# Editing a two-helix minibinder against Ferrovum LptE

Target, the LPS-assembly lipoprotein LptE from Ferrovum: MRSLARLLALFPSPWKTFFFILFPLTLCACGFHLRGLPEAQFHTLYLDGKMGEVADQELKQQVLHQTHITLVNQSDKADVVLTLSPIQNTQQILTLNAEGTVSQYTLYARLSYRASDNLGNELIPPSTLTVTRLYNYNVIQILGKPAEQQLLTHDMQIDLVHQLLHRVLALHPALGTAAH

Starting binder, 70 residues: SLEEQIRQAKQELDALSREIHQALDEYLRLRNSPDYKRYAARIRQLEQQLRQMSQEFQQKYQEYKALLNQ

A model of the two together, with the target as the first chain:
């Protein structure tokens, strides 16, 4: 009897057994990545303010084609009121090559937004979304500057609108028990 | 109708954006390959395709913005 108990003392301590159980659980959590828009927890959305012509149209198209939400034209008819500001686009030179010319640059698109219910209760506090793109100068040489700028702007606004909707669709505006 | 024209123009622009990105990814992969000389003909073909699609994208983008401003 005593010899088996001492052989078991060579096994990992209880904290090592705990790590064997906990470690697989953490891997599962880290591996999850959503590619699409979640199912909405509400039915009607009012858009208060504008982001810009192309971004506004992108938002409308994603809502109409990728969700079951109805856009309403009166805030008192909405489950969620989404308040939007004009997108700020900026460009910064990131690196120069050995000849002192632009090698890489960074594009930013920044959106300020907030959300409430139709009674003015806050659902999302004033927040910012930033989309960033790194671009190599070699790509500019192939595409040409005007087309490259338009393509990047187009892609960034699609991504920015997608990220915005991903956050908005997770809202539960009709919960009387969620007073914050 | 104007709404249908806007939707169609956006769909065409989105599709062309995807085609440009696919061709650009292949171009960069081949150009940066140690064996890039084996792919010289394909690289030249991709350069020509990218230039053509870039001109088309610029044209369609201006048409799309014009529709949005009506």
């Amino acid at each position: 009897m005593r010899s088996l108990a001492r052989l078991l003392a060579l096994f990992p301590s209880p904290w090592k057994t705990f790590f064997f159980i906990l470690f697989p659980l953490t891997l599962c959590a880290c591996g999850f990545h959503l590619r699409g828009l979640p199912e909405a927890q509400f039915h009607t959305l009012y858009l208060d303010g504008k982001m810009g012509e192309v971004a506004d149209q992108e938002l409308k198209q994603q809502v109409l084609h990728q969700t079951h939400i109805t856009l309403v034209n009166q805030s008192d008819k909405a489950d969620v009121v989404l308040t939007l500001s004009p997108i700020q686009n900026t460009q910064q030179i990131l690196t120069l090559n050995a000849e002192g010319t632009v090698s890489q640059y960074t594009l930013y698109a920044r959106l300020s937004y907030r959300a409430s219910d139709n009674l003015g209760n806050e659902l999302i506090p004033p927040s910012t979304l930033t989309v960033t793109r790194l671009y190599n100068y070699n790509v500019i040489q192939i595409l040409g500057k005007p087309a490259e700028q338009q393509l990047l702007t187009h892609d960034m606004q699609i991504d920015l609108v997608h990220q915005l909707l991903h956050r908005v669709l997770a809202l539960h505006p009709a919960l009387g028990t969620a007073a914050h | 109708s104007l709404e249908e024209q806007i939707r169609q123009a956006k769909q065409e622009l989105d599709a062309l954006s995807r085609e440009i990105h696919q061709a650009l990814d292949e171009y960069l992969r081949l150009r940066n390959s140690p064996d890039y000389k084996r792919y010289a003909a394909r690289i030249r073909q991709l350069e020509q395709q990218l230039r053509q699609m870039s001109q088309e994208f610029q044209q369609k983008y201006q048409e799309y913005k014009a529709l949005l401003n009506q």

The site on the target was mostly helical. It combined a hydrophobic patch (Val139, Ile140, Ile142, Leu143, Leu151 and Leu152), neighbouring polar residues (Gln150, His154 and Asp155), and a largely polar stretch from Glu53 to His65. Both binder helices lay against it.

All structures and effects on binding described here were computed, not measured. Each step edited the best binder so far, called the parent sequence.

## Step 1: Leu50Asp

Putting Leu50Asp into the binder lowered its predicted affinity. Leu50, on the second helix, had rested against the target's Ile142, and the variant could not be placed reliably. A carboxylate is probably a poor partner for that hydrocarbon side chain. The edit was dropped.

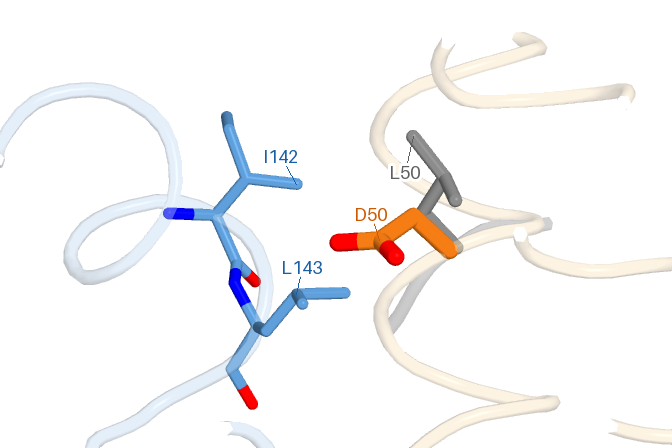
Leu50Asp laid onto the parent's pose near Ile142 and Leu143, with the old side chain gray, the new one orange and target residues blue. These views use one predicted model apiece and draw its polar contacts as dashes; the text follows the consensus of the predictions, so the two can differ.

## Step 2: His21Phe/Phe57Val/Gln62Ser

The His21Phe/Phe57Val/Gln62Ser variant's predicted engagement with the target stayed about level. On the first helix, Phe21 kept the histidine's packing against the target's Leu151 and Asp155 and added Leu152, but binder residues 17 and 21 both lost their hydrogen bonds to Asp155. On the second helix, the smaller Val57 traded the target's Gln150, Leu151 and His154 for Ala147, while Ser62 made no lasting contact. Gains and losses may have cancelled, and the parent sequence stayed.

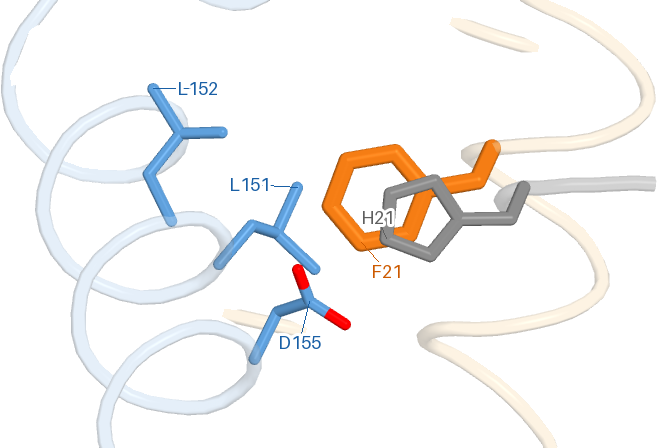
His21Phe beside the target's Leu151, Leu152 and Asp155.

## Step 3: Glu3Thr/Ile20Gln/Gln58Asn

With Glu3Thr/Ile20Gln/Gln58Asn, the target was predicted to be held far more weakly. No dependable binding pose emerged. In the parent sequence, Glu3 had been clear of the target and Gln58 had only grazed it, whereas Ile20 had packed against the target's Leu151. A polar amide at that hydrophobic contact was the likeliest cause, though it was not tested alone. The set was discarded.

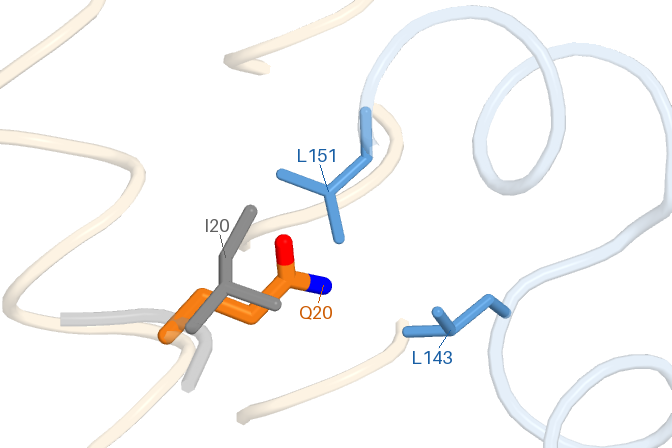
Ile20Gln laid onto the parent's pose, with the target's Leu143 and Leu151.

## Step 4: Ile6Asn/Leu24Trp/Tyr61His

Ile6Asn/Leu24Trp/Tyr61His came out far behind the parent sequence in predicted binding. The binder's Ile6, Leu24 and Tyr61 had packed against the target's Gln57, Val139 and Gln150, respectively, and the variant's position on the target was uncertain. Lost packing at 6 or 61, or crowding by tryptophan at 24, could each have been responsible. None of the edits was kept.

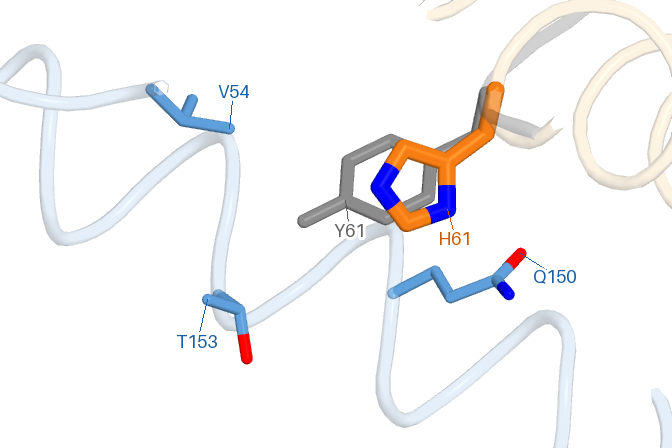
Tyr61His laid onto the parent's pose, with the target's Val54, Gln150 and Thr153.

## Step 5: Arg7Tyr

On this prediction, Arg7Tyr made binding stronger. Arg7, early in the first helix, had only brushed the target's Gln61 and His65, whereas tyrosine packed against His65. A flat, rigid ring probably offered the histidine a better surface than a flexible charged chain did. The variant became the parent sequence.

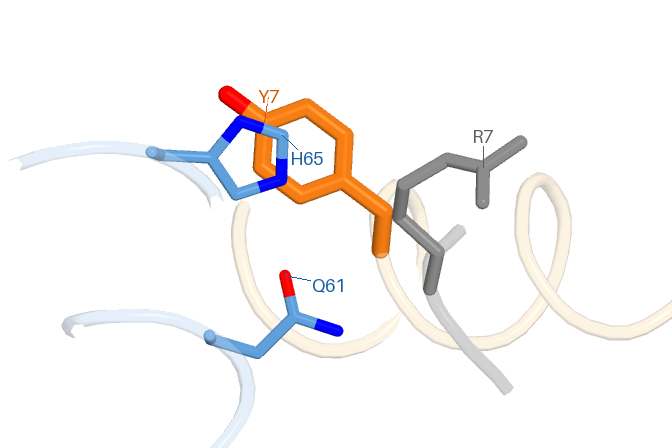
Arg7Tyr beside the target's Gln61 and His65.

## Step 6: Tyr61Phe

When Tyr61Phe was introduced, modelled binding was essentially unchanged. Both rings packed against the target's Val54 and Gln150, which suggested that the hydroxyl contributed little at this second-helix position. The binder kept Tyr61.

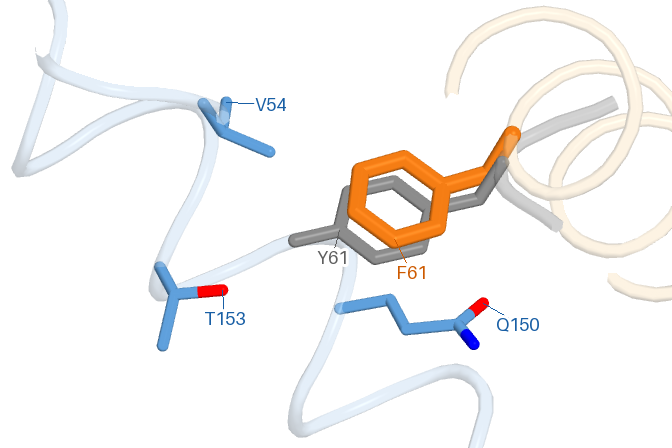
Tyr61Phe with the target's Val54, Gln150 and Thr153.

## Step 7: Asp14Asn

Putting Asp14Asn into the binder made predicted affinity fall sharply. Asp14, on the first helix, had hydrogen-bonded to the target's His154, and the variant had no well-defined pose. Asparagine is similar in size and can also form hydrogen bonds, so the negative charge may have mattered, particularly if the histidine was protonated. Asp14 stayed.

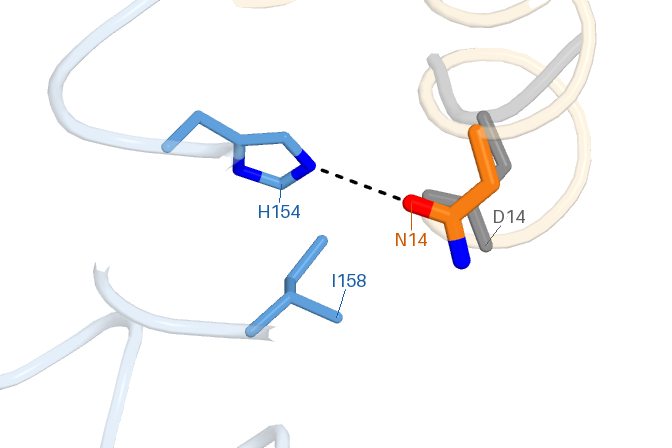
Asp14Asn with the target's His154 and Ile158.

## Step 8: Leu28Ile

The Leu28Ile variant's expected engagement remained steady. Leu28, late in the first helix, had skimmed the target's Asn138, and isoleucine touched Asn136 and Val139 just as lightly. Elsewhere, the binder's Arg51 gained packing on the target's Ile142, while the binder's Ser54 lost its hydrogen bond to the backbone of Leu143. The position appeared peripheral, and the edit was not adopted.

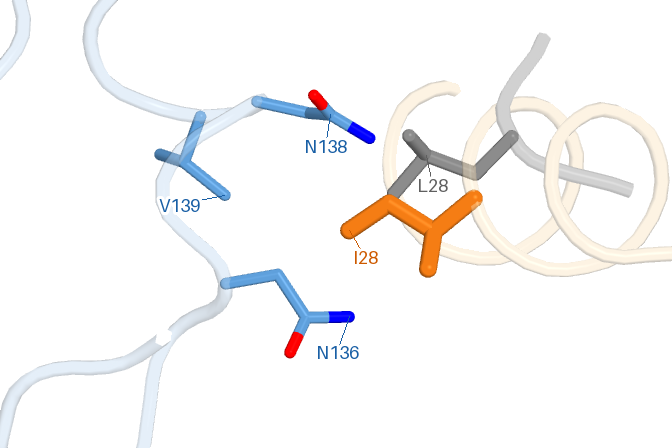
Leu28Ile near the target's Asn136, Asn138 and Val139.

## Step 9: His21Phe

With His21Phe alone, the target was predicted to be held more tightly. The binder's His21 and Ser17 had hydrogen-bonded to the target's Asp155. Both bonds disappeared, but Phe21 packed against the target's Tyr135, Leu151, Leu152 and Asp155. Covering this mostly nonpolar surface was apparently worth more than the polar pairing.

The result also suggested that the accompanying edits in step 2 had masked a benefit, although that background lacked Tyr7. Phe21 was carried forward.

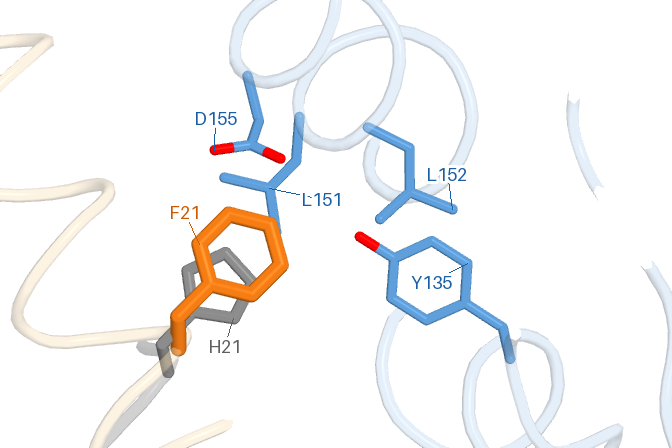
His21Phe among the target's Tyr135, Leu151, Leu152 and Asp155.

## Step 10: Gln58Lys

Gln58Lys finished behind the parent sequence in modelled binding. Gln58, on the second helix, had lightly touched the target's Pro146, Ala147 and Gln150, and lysine retained only a glancing contact with Gln150. None of these residues could offer it an opposite charge, but such faint contacts did not fully explain the decline. The binder kept Gln58.

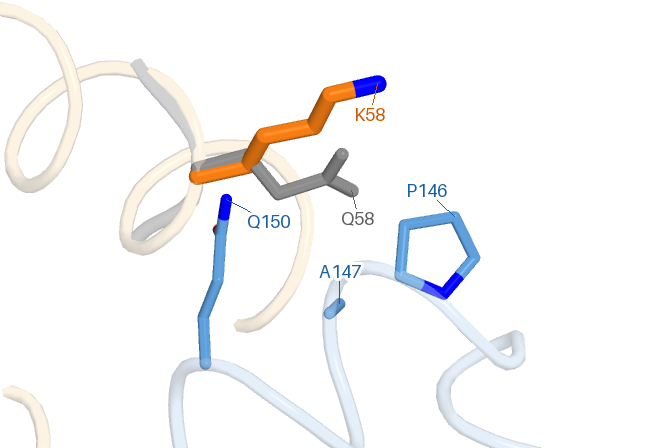
Gln58Lys near the target's Pro146, Ala147 and Gln150.

## Step 11: Tyr7Asn/Leu13Tyr/Gln62Ser

On this prediction, Tyr7Asn/Leu13Tyr/Gln62Ser made binding much weaker. Asn7 exchanged ring packing on the target's His65 for a hydrogen bond to its Gln61. Tyr13 packed against the target's His154, which leucine had only grazed, while the binder's Phe57 lost its own contact there. The binder's Lys10 also stopped packing against the target's Glu58, and Ser62 again lacked a steady contact.

Removing Tyr7 plausibly contributed, given step 5, but competition for space at His154 could also have mattered. The set was dropped.

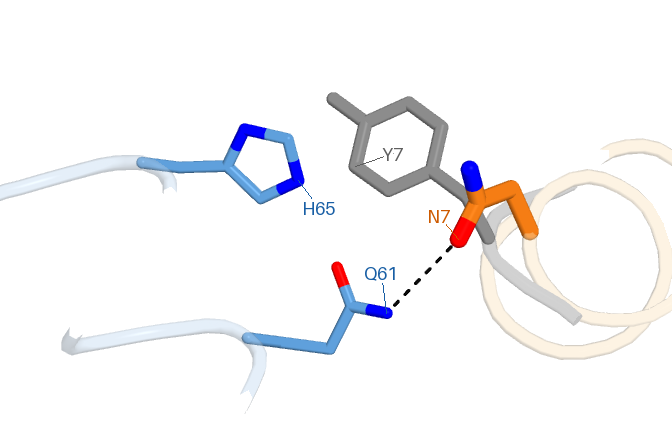
Tyr7Asn beside the target's Gln61 and His65.

## Step 12: Ile6Tyr

When Ile6Tyr was introduced, predicted binding was greatly weakened. Ile6 had packed against the target's Gln57, which the larger tyrosine scarcely reached. At the binder's other end, Asn69 lost its hydrogen bond to the target's Glu53. The ring may have fitted poorly where the binder's two ends met the target, so Ile6 was retained.

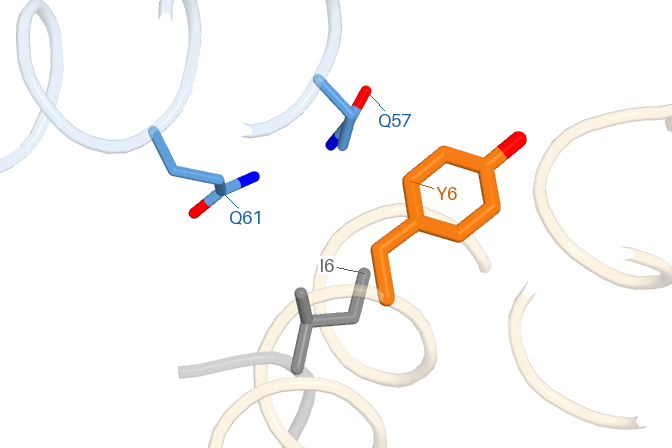
Ile6Tyr with the target's Gln57 and Gln61.

## Step 13: Phe57Tyr

Putting Phe57Tyr into the binder raised its predicted affinity. Tyr57 still packed against the target's Gln150 and Leu151, but no longer against His154, and the binder's Phe21 lost contact with the target's Tyr135. These changes did not explain the gain. The hydroxyl may have suited the partly polar surroundings, though no new hydrogen bond appeared. Tyr57 joined the parent sequence.

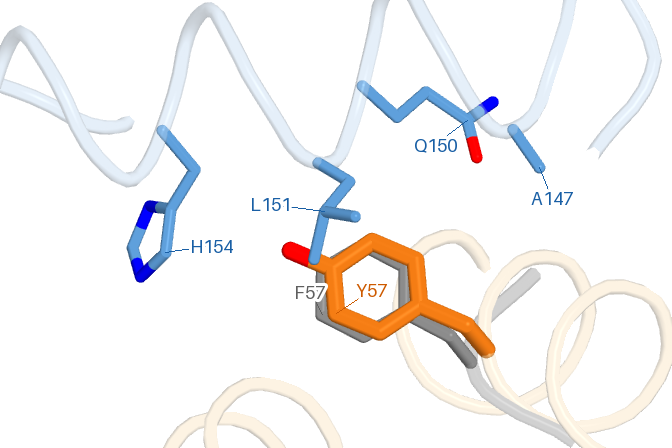
Phe57Tyr with the target's Ala147, Gln150, Leu151 and His154.

## Step 14: Leu24Ile

The Leu24Ile variant's predicted engagement held about steady. Isoleucine packed against the target's Val139 as leucine had, and the binder's Tyr27 and Leu28 also settled against that valine without a clear benefit. Either aliphatic isomer seemed to serve, and Leu24 stayed.

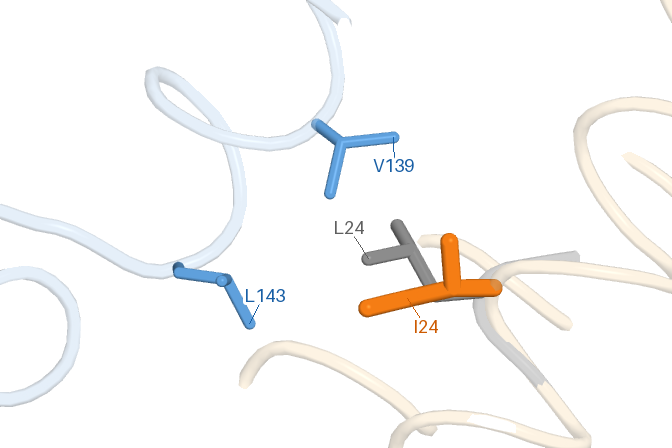
Leu24Ile beside the target's Val139 and Leu143.

## Step 15: Ile20Leu/Leu28Ala/Ser54Ala

With Ile20Leu/Leu28Ala/Ser54Ala, the modelled hold on the target tightened. Leu20 preserved the contact with the target's Leu151. Ala54 still packed against the target's Leu143, despite giving up serine's hydrogen bond to that backbone. Ala28 packed against the target's Val139, where Leu28 had merely skimmed Asn138. The binder's Tyr27 also reached Val139, while its Leu24 moved from that valine to Ile140 and Leu143.

The smaller side chains may have let the helices seat more closely on the hydrophobic patch, and alanine and leucine both favor helices. No single edit could be credited, and all three were carried forward.

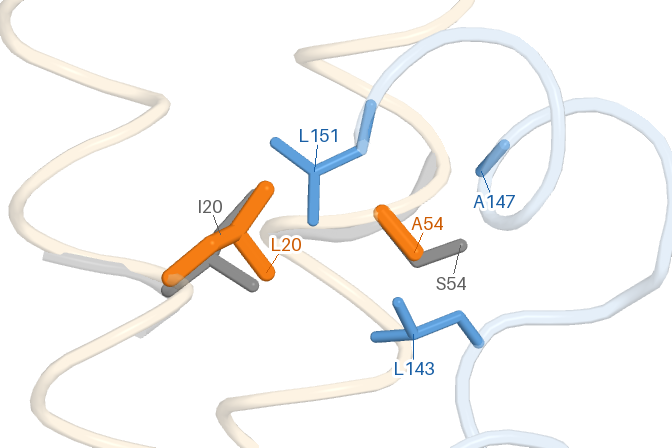
Ser54Ala and Ile20Leu with the target's Leu143, Ala147 and Leu151.

## Step 16: Leu24His/Lys65Ile/Asn69Asp

Leu24His/Lys65Ile/Asn69Asp came out far behind the parent sequence in predicted binding. His24 left the target's Ile140 and Leu143 for Tyr135, Val139 and a hydrogen bond to the backbone of Asn136. The binder's Phe21 lost the target's Leu151 and Leu152, and Ala28 lost Val139, although some new packing formed nearby.

At the target's Glu53, Ile65 replaced a salt bridge with simple packing, and Asp69 replaced a hydrogen bond with a nearby like charge. Either the disturbed hydrophobic patch or the poorer charge pairing could have caused the decline. The set was discarded.

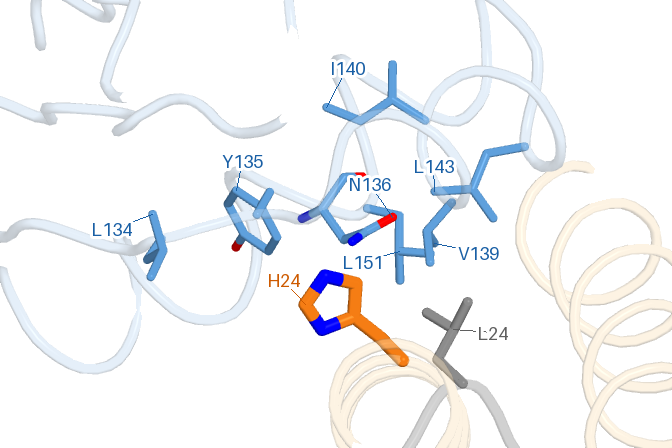
Leu24His with the target's Leu134, Tyr135, Asn136, Val139, Ile140, Leu143 and Leu151.

## The final design

The best design came from step 15 and carried Arg7Tyr/Ile20Leu/His21Phe/Leu28Ala/Ser54Ala/Phe57Tyr. It was predicted to bind far better than the starting binder, with a confidently modelled interface.

Final binder: SLEEQIYQAKQELDALSRELFQALDEYARLRNSPDYKRYAARIRQLEQQLRQMAQEYQQKYQEYKALLNQ

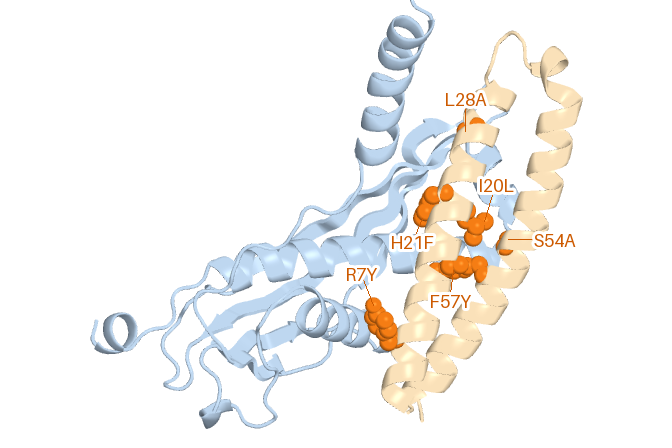
The final complex, with the target pale blue, the binder pale orange and side chains that differ from the start as orange spheres.

## What this target wants from a binder

The predictions favored nonpolar side chains over the target's hydrophobic patch: binder Leu20 and Phe21 at Leu151, leucine or isoleucine at 24, and Tyr27 and Leu50 at Ile142. Alanines at binder positions 28 and 54 suited the patch too, though they were tested only together with Leu20. Aromatic rings were favored at the polar margins, with binder Tyr7 on His65, Tyr57 on Gln150 and Leu151, and tyrosine or phenylalanine at 61 on Val54 and Gln150.

The predictions also favored keeping the binder's Ile6 and Asp14, even though the latter lay near the target's negatively charged Glu58 and no longer showed its hydrogen bond in the final model. Binder Lys10 formed a salt bridge with that glutamate, and Lys65 and Asn69 paired with the target's Glu53, but none of these was tested alone.

The single edits to avoid, by prediction, were aspartate at binder position 50, asparagine at 14, tyrosine at 6 and lysine at 58. Polar residues at 20 or 24 and an acid facing the target's Glu53 were suspect on evidence from combined edits only. Overall, the predictions favored well-fitted packing, even at the cost of some hydrogen bonds.